# Editing a minibinder against an avian COX assembly protein

The site on the avian COX assembly mitochondrial protein posed a mixed chemical problem. Its largely helical surface combined hydrophobic side chains with charged and polar ones, so a binder had to cover the greasy parts without stranding polar groups away from water.

Target sequence: AENSKLRHVEKDVLIPQIMRDRAKELCSDKVQAFTKCCQETGILMVVKCRQENTALKDCLVGYYSDPSFYEECKAEYLKQREEYRATGIKKKRQKFTPHV

Starting minibinder, 84 residues: SKEMEKKMIRAHKKNLIQLVRDIGPKNKLAQELLRILDKTPDDSEPSVIVFKRILRRIIKNVKSKLIRQFARLFLGLLKFLYGK

In silico complex, binder last:
Amino acid sequence: AENSKLRHVEKDVLIPQIMRDRAKELCSDKVQAFTKCCQETGILMVVKCRQENTALKDCLVGYYSDPSFYEECKAEYLKQREEYRATGIKKKRQKFTPHV
Amino acid sequence: SKEMEKKMIRAHKKNLIQLVRDIGPKNKLAQELLRILDKTPDDSEPSVIVFKRILRRIIKNVKSKLIRQFARLFLGLLKFLYGK
């Protein structure tokens, strides 16, 4: 019941950030292959790295569309929120941008 | 891992710089975009917000159809990897 009452920023920003981070870890072999291709081909990556991009996309979409994966990431977010509420310590990430 | 993501962001910044240079050295928009990129970190996920904004400006304002097509593909990639 408590898990169904999320703020918009939690639902639309914070949980999706955890999902992207975890999915990239779970798809790390595809991330590595795509990154290597991007480094090797420069801007031609948008054409020459299509196979690596598709493999990475399919892996990530598989996790993003999985309700069980969403619930796991939501639970992780709520655990972090409760730890922050108890300690006042927020884990440092490169997520909040001052650059625009 | 953090190091792999930093490498990917660095590659994207490098490739975006080259795309902007391909617009032409005398193009005033290209000059402005290069100044913005110079100030944008190459190892930080929040920098991708800036990369996406630069790509949108290229799509809207640059005459070259080829450059705009590359920018659209690049933007689609970043949106998928990092969110909108």
């Amino acid at each position: 019941a408590e898990n169904s009452k999320l703020r918009h920023v939690e639902k639309d920003v914070l949980i999706p950030q955890i999902m992207r981070d975890r999915a990239k870890e779970l798809c790390s072999d595809k991330v590595q292959a795509f990154t290597k291709c991007c480094q090797e081909t420069g801007i031609l990556m948008v054409v020459k790295c299509r196979q690596e991009n598709t493999a990475l996309k399919d892996c990530l979409v598989g996790y993003y569309s999985d309700p069980s994966f969403y619930e796991e990431c939501k639970a992780e977010y709520l655990k972090q929120r409760e730890e922050y509420r108890a300690t006042g310590i927020k884990k440092k990430r490169q997520k909040f941008t001052p650059h625009v | 891992s953090k190091e792999m993501e930093k490498k990917m962001i660095r590659a994207h910044k490098k490739n975006l710089i080259q795309l902007v240079r391909d617009i032409g050295p005398k193009n005033k928009l290209a000059q402005e975009l290069l100044r913005i990129l110079d100030k944008t970190p190459d190892d930080s996920e929040p920098s991708v917000i800036v990369f996406k904004r630069i790509l949108r400006r290229i799509i809207k304002n640059v005459k070259s159809k080829l450059i705009r097509q590359f920018a659209r593909l690049f933007l689609g990639l970043l949106k998928f990897l990092y969110g909108k």

All structures and binding outcomes here were computed, and none was measured. Each mutant was made from, and compared with, the best design up to that point, called the parent.

## D43E

Versus the parent, D43E was predicted to bind about equally well. Binder position 43 lay in a loop, where neither aspartate nor the longer glutamate kept a lasting contact with the target. The starting design remained the parent.

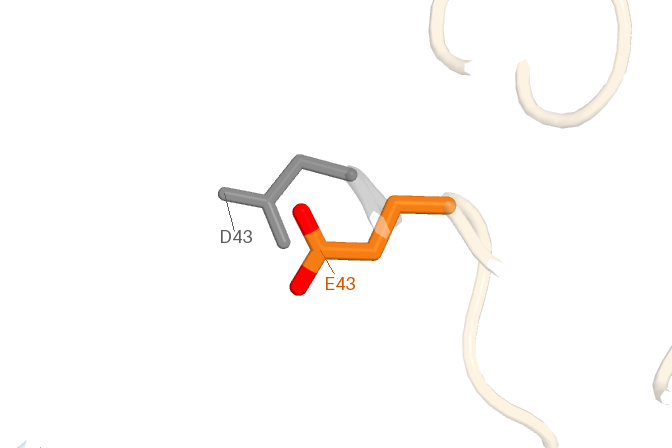
D43E, with the old side chain gray and the new one orange; target residues, blue in close-ups, are too distant to appear here. Each close-up shows one of several predicted models, with close polar atoms joined by dashes; some don't hold up in repeat predictions, and the text doesn't count them.

## D22M and L73E

The D22M/L73E mutant seemed, in the predictions, to bind more strongly than the parent. On binder helix 4, E73 kept leucine's contact with target V46 and added a salt bridge to target R50, a pairing suited to glutamate's short hydrocarbon stem and charged tip. On helix 1, M22 grazed target I43, whereas D22 had lacked a stable contact. Nearby, binder Q18 settled against I43 and hydrogen-bonded to its backbone. Either edit could have supplied the gain, and both were carried forward.

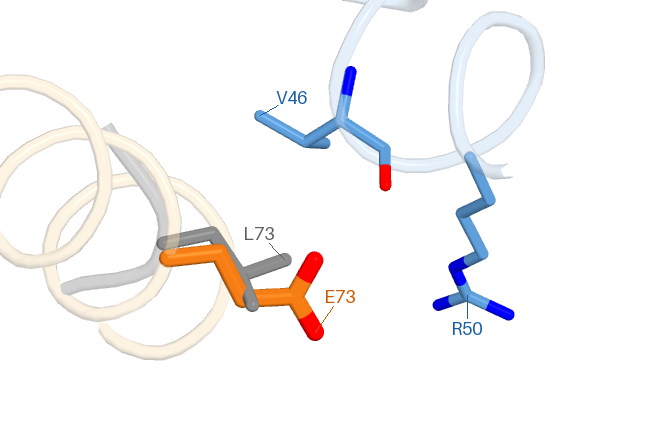
L73E with target V46 and R50.

## Q18L, D43T and L81Q

When Q18L, D43T and L81Q went into the binder, predicted affinity fell. Leucine at 18 could not make the side-chain hydrogen bond to target I43 and only brushed G42 and I43. On helix 4, Q81 kept a hydrogen bond from its backbone to target K24 but lost leucine's contact with target L56. Loop residue T43 stayed clear of the target. Binder H12 and L77 gained contacts with target F34 and N53, respectively, but the losses at 18, 81 or both probably outweighed them. The edits were dropped.

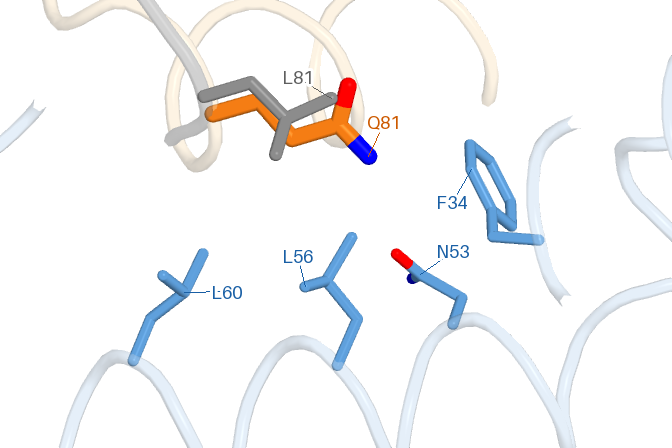
L81Q with target F34, N53, L56 and L60.

## Q18R

When Q18R was introduced into the parent, modelled binding weakened. Arginine lost both the packing against target I43 and the bond to its backbone, leaving a glancing contact with G42. Although arginine can donate hydrogen bonds, its longer side chain apparently did not fit this geometry. Q18 was retained.

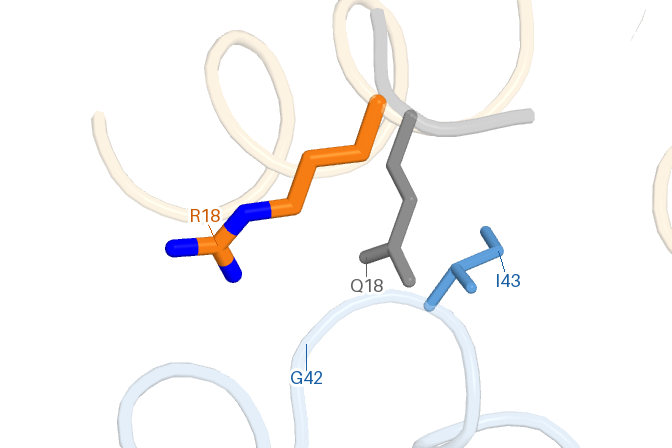
Q18R beside target G42 and I43.

## M8Y and Q18V

M8Y with Q18V was likely a large setback for predicted binding. In the parent, M8 on helix 1 lay against target V31 and T35, while Q18 held target I43. The mutant could not be placed reliably, so its contacts were unknown. A rigid tyrosine may have fitted poorly where methionine could bend, and valine lacked glutamine's reach and amide. Neither edit was kept.

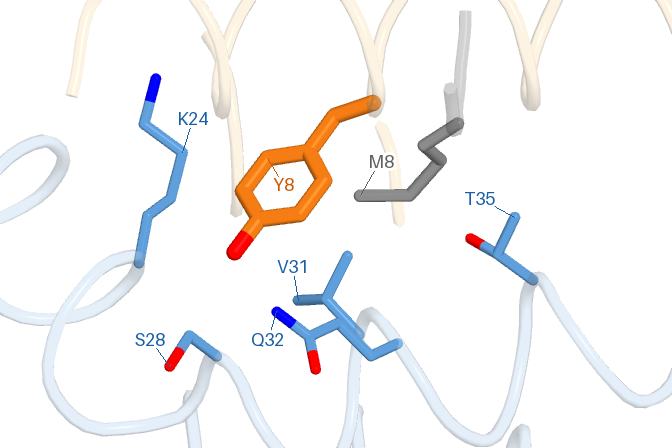
M8Y with target K24, S28, V31, Q32 and T35.

## M8D, N15S and Y82E

For M8D, N15S and Y82E together, computed binding was far lower. N15 on helix 1 had hydrogen-bonded to the backbone of target C38 and G42 while resting against G42, I43 and M45. Binder Y82 had only skimmed target R20 and K24. No dependable bound arrangement emerged for the mutant. Serine may have been too short to replace N15, and aspartate at 8 would have put a charge beside target V31, but the effects could not be separated. The parent stood.

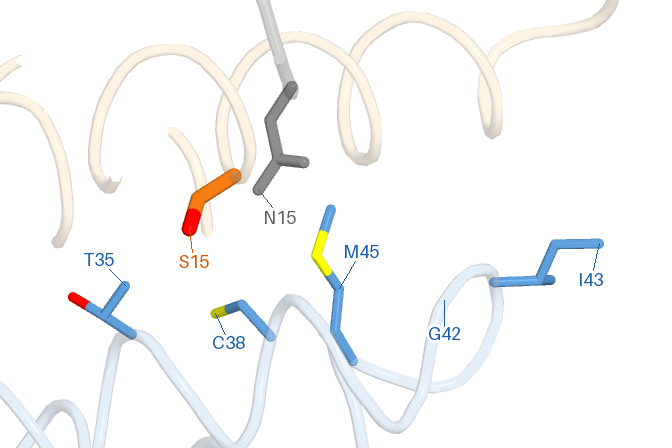
N15S with target T35, C38, G42, I43 and M45.

## E45V and F80D

Against the parent, E45V with F80D was expected to bind about as well. V45 removed a helix 3 charge that had sat near the similarly negative target D21. On helix 4, F80 had covered target K57, L60 and V61; D80 kept the K57 contact, added a salt bridge to it and hydrogen-bonded to target N53.

Elsewhere, binder H12, F74 and L77 gained packing, while M4 lost target V31 and L81 lost its bond to target K24. The gains and losses may have balanced. Neither edit was carried forward.

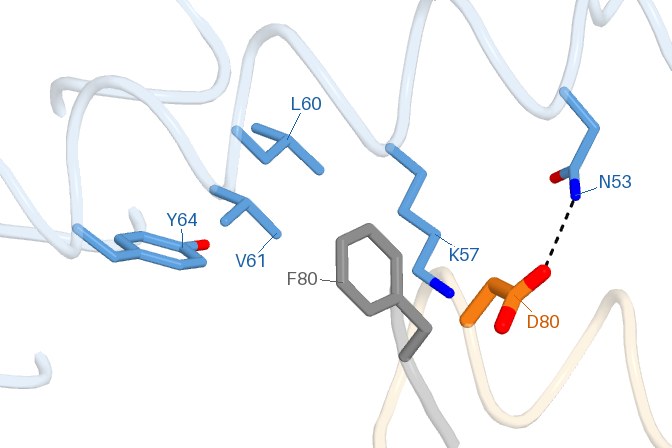
F80D with target N53, K57, L60, V61 and Y64.

## Q18E

The Q18E mutant appeared in the model to bind about as strongly as the parent. Glutamate, nearly the same shape as glutamine, preserved both the packing against target I43 and the bond to its backbone. This suggested that position 18 needed a particular length and a polar tip, which could be neutral or negative. The parent kept Q18.

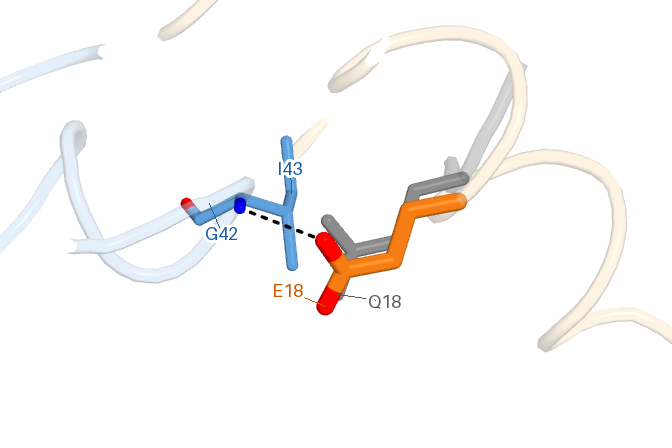
Q18E beside target G42 and I43.

## P46E

With P46E in the binder, predicted affinity held. Neither proline nor glutamate at this helix 3 position engaged the target consistently, which fitted the neutral result. The edit was set aside.

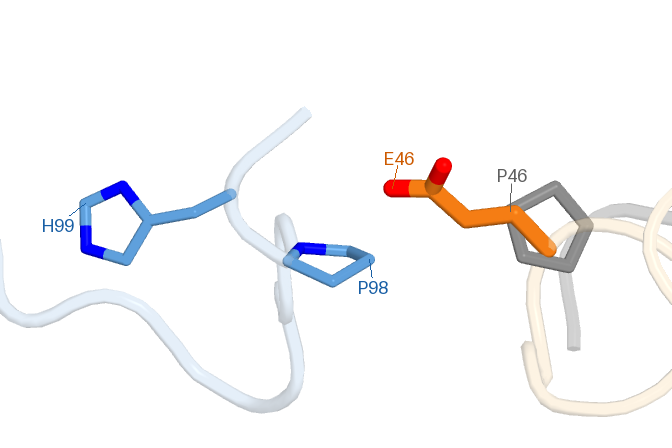
P46E with target P98 and H99.

## Q18F

Introducing Q18F into the parent greatly weakened computed binding. The mutant's position on the target was uncertain. Phenylalanine could not supply glutamine's bond to target I43, and its ring may also have been too bulky for the space beside G42 and I43. Q18 stayed.

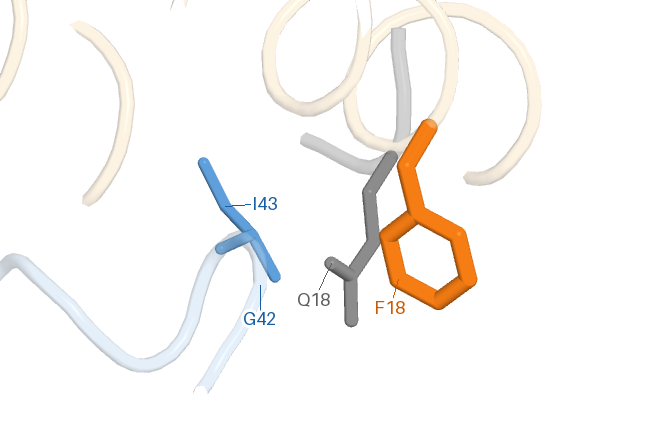
Q18F beside target G42 and I43.

## E45M and F74Y

E45M with F74Y was likely a major setback, according to the predictions. F74 on helix 4 had rested against target I43 and M45, but the mutant gave no trustworthy complex. Losing the charge at binder position 45 had been tolerated in E45V/F80D, so suspicion fell on the tyrosine hydroxyl, which is costly to bury without a partner. F74Y was not tested alone, however. Both edits were discarded.

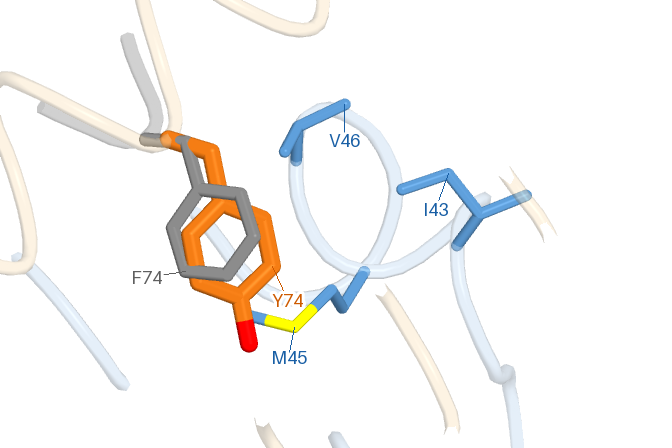
F74Y with target I43, M45 and V46.

## N15L

For N15L, predicted binding was much lower. Leucine still lay against target C38, G42 and M45, but the hydrogen bonds to the C38 and G42 backbone were gone. Binder positions 15, 18 and 74 lost their packing with target I43, although M22 moved onto it, and M8 lost target T35. Since leucine is close to asparagine in size, the amide probably mattered, perhaps by aligning the surrounding contacts. N15 was retained.

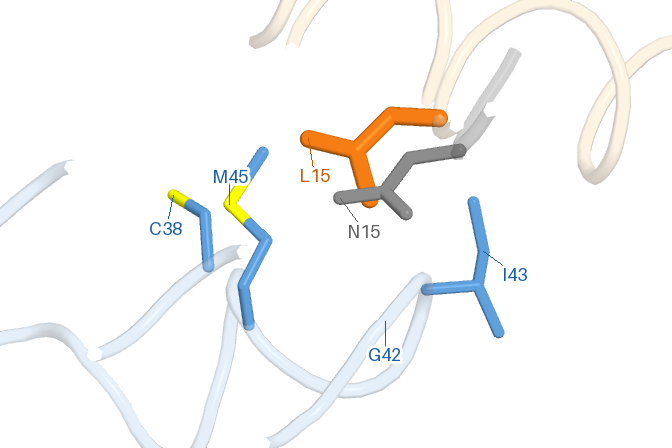
N15L with target C38, G42, I43 and M45.

## A11V

Versus the parent, A11V was predicted to bind better. Alanine on helix 1 had reached only target Q39, whereas valine also met T35 and C38. Its added methyl groups plausibly filled spare room against the target helix. Binder K7 gained a contact with T35, and the S1 backbone bonded to target E25, while M8 and N15 gave up T35 and I43, respectively. This mutant became the parent.

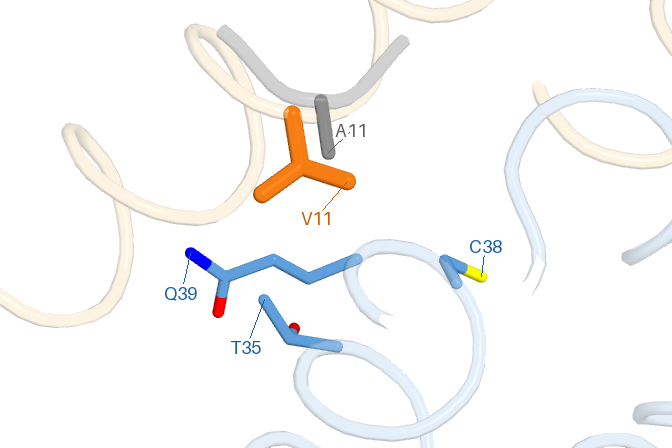
A11V with target T35, C38 and Q39.

## L19E

The L19E mutant seemed, as modelled, to bind less strongly than the parent. Both side chains at this helix 1 position rested against target I43, so the contacts alone did not explain the drop. A carboxylate may simply have been a poorer neighbour for isoleucine. L19 was kept.

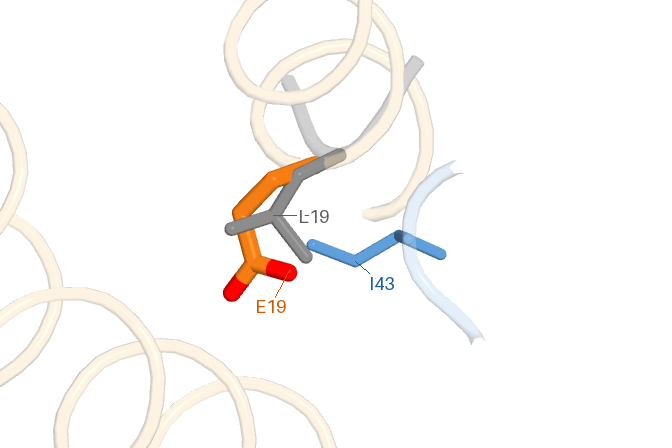
L19E beside target I43.

## K7E and F70K

When K7E and F70K went into the binder, expected affinity fell sharply. F70 on helix 4 had spanned target I43, L44 and V46, but lysine made only faint contact with L44. E7 exchanged packing against target T35 for a hydrogen bond to Q39. Binder S1 also lost target E25, and H12 lost target M45. Uncovering the hydrophobic patch was a plausible cause, though neither edit was isolated. Both were dropped.

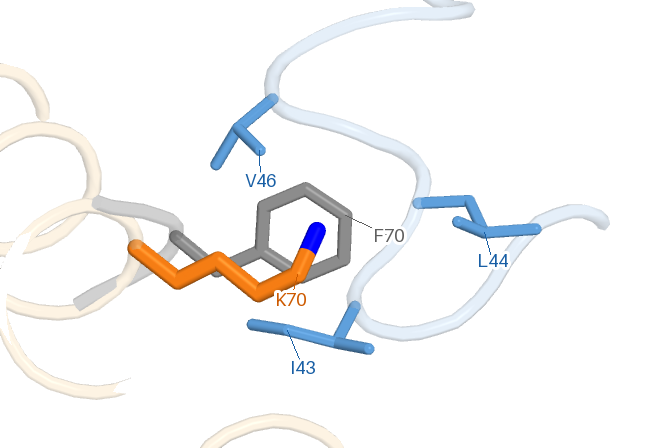
F70K with target I43, L44 and V46.

## L19F and L81S

For L19F with L81S, computed binding was steady. F19 met target I43 more loosely than leucine had. S81 lost the contacts with target K24 and L56 and only grazed Y64. Binder S1 and Q18 lost their hydrogen bonds, and V11 lost target T35. New packing of binder E5, M8 and H12 against target K24, T35 and F34, respectively, may have compensated, so even the Q18 bond appeared dispensable in this setting. The parent was unchanged.

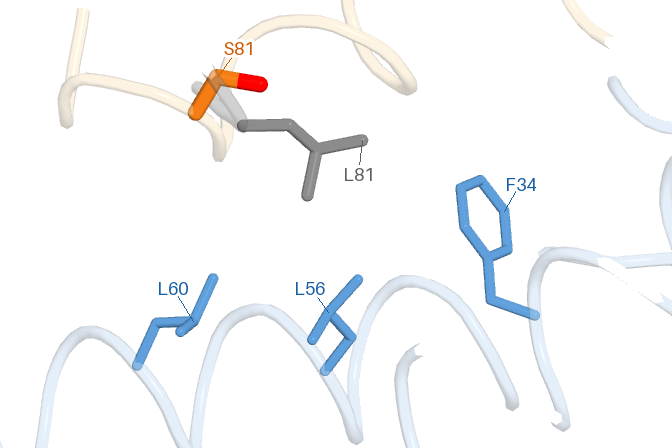
L81S with target F34, L56 and L60.

## S44T, L66I and L77I

S44T, L66I and L77I together were likely an improvement in predicted binding. Binder positions 44, in a loop, and 66, on helix 4, had no persistent target contact before or after. I77 lay against target F34, as leucine had. The contacts therefore left the gain unexplained, although the β-branched side chains may have adjusted the binder's own packing or its fit to F34. All three were carried forward.

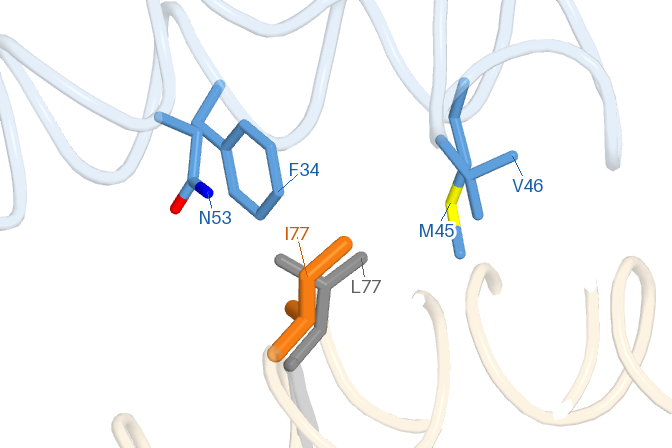
L77I with target F34, M45, V46 and N53.

## A11V, D22M, S44T, L66I, L73E and L77I combined

The best design overall carried these six edits and was predicted to bind far better than the start, with a confidently modelled interface.

Final sequence: SKEMEKKMIRVHKKNLIQLVRMIGPKNKLAQELLRILDKTPDDTEPSVIVFKRILRRIIKNVKSKIIRQFAREFLGILKFLYGK

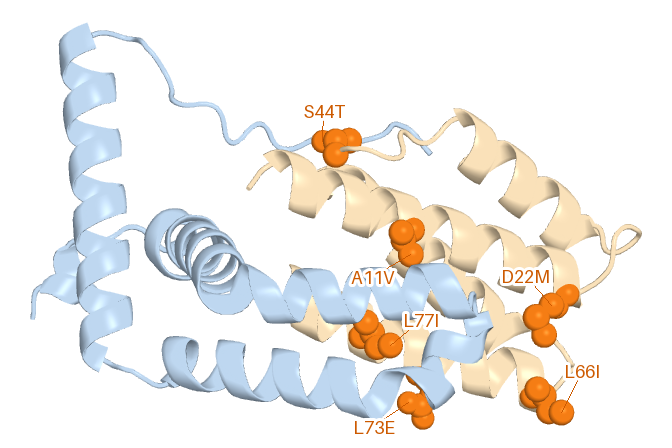
The whole final complex, with the target pale blue, the binder pale orange and the side chains that differ from the start as orange spheres.

## What this target wanted from a binder

The predictions favored hydrogen bonds to the target backbone at C38, G42 and I43, surrounded by hydrophobic cover. On binder helix 1, that meant asparagine at 15 and glutamine or glutamate at 18, with valine at 11 against target T35, C38 and Q39 and a nonpolar residue at 19. Binder M4 and M8 extended the interface over target V31.

On helix 4, the favored design had phenylalanines at 70 and 74 across target I43 to V46, and isoleucine at 77 against F34. Glutamate fitted at 73 beside target V46, although its salt bridge to R50 was absent from the final model. Binder positions 80 and 81 accepted polar residues in some combinations, and 43 and 46 each accepted glutamate.

The predictions disfavored leucine at 15, arginine or phenylalanine at 18, and glutamate at 19. On the less direct evidence of combined edits, they also argued against serine at 15, leucine or valine at 18, tyrosine or aspartate at 8, lysine at 70 and tyrosine at 74.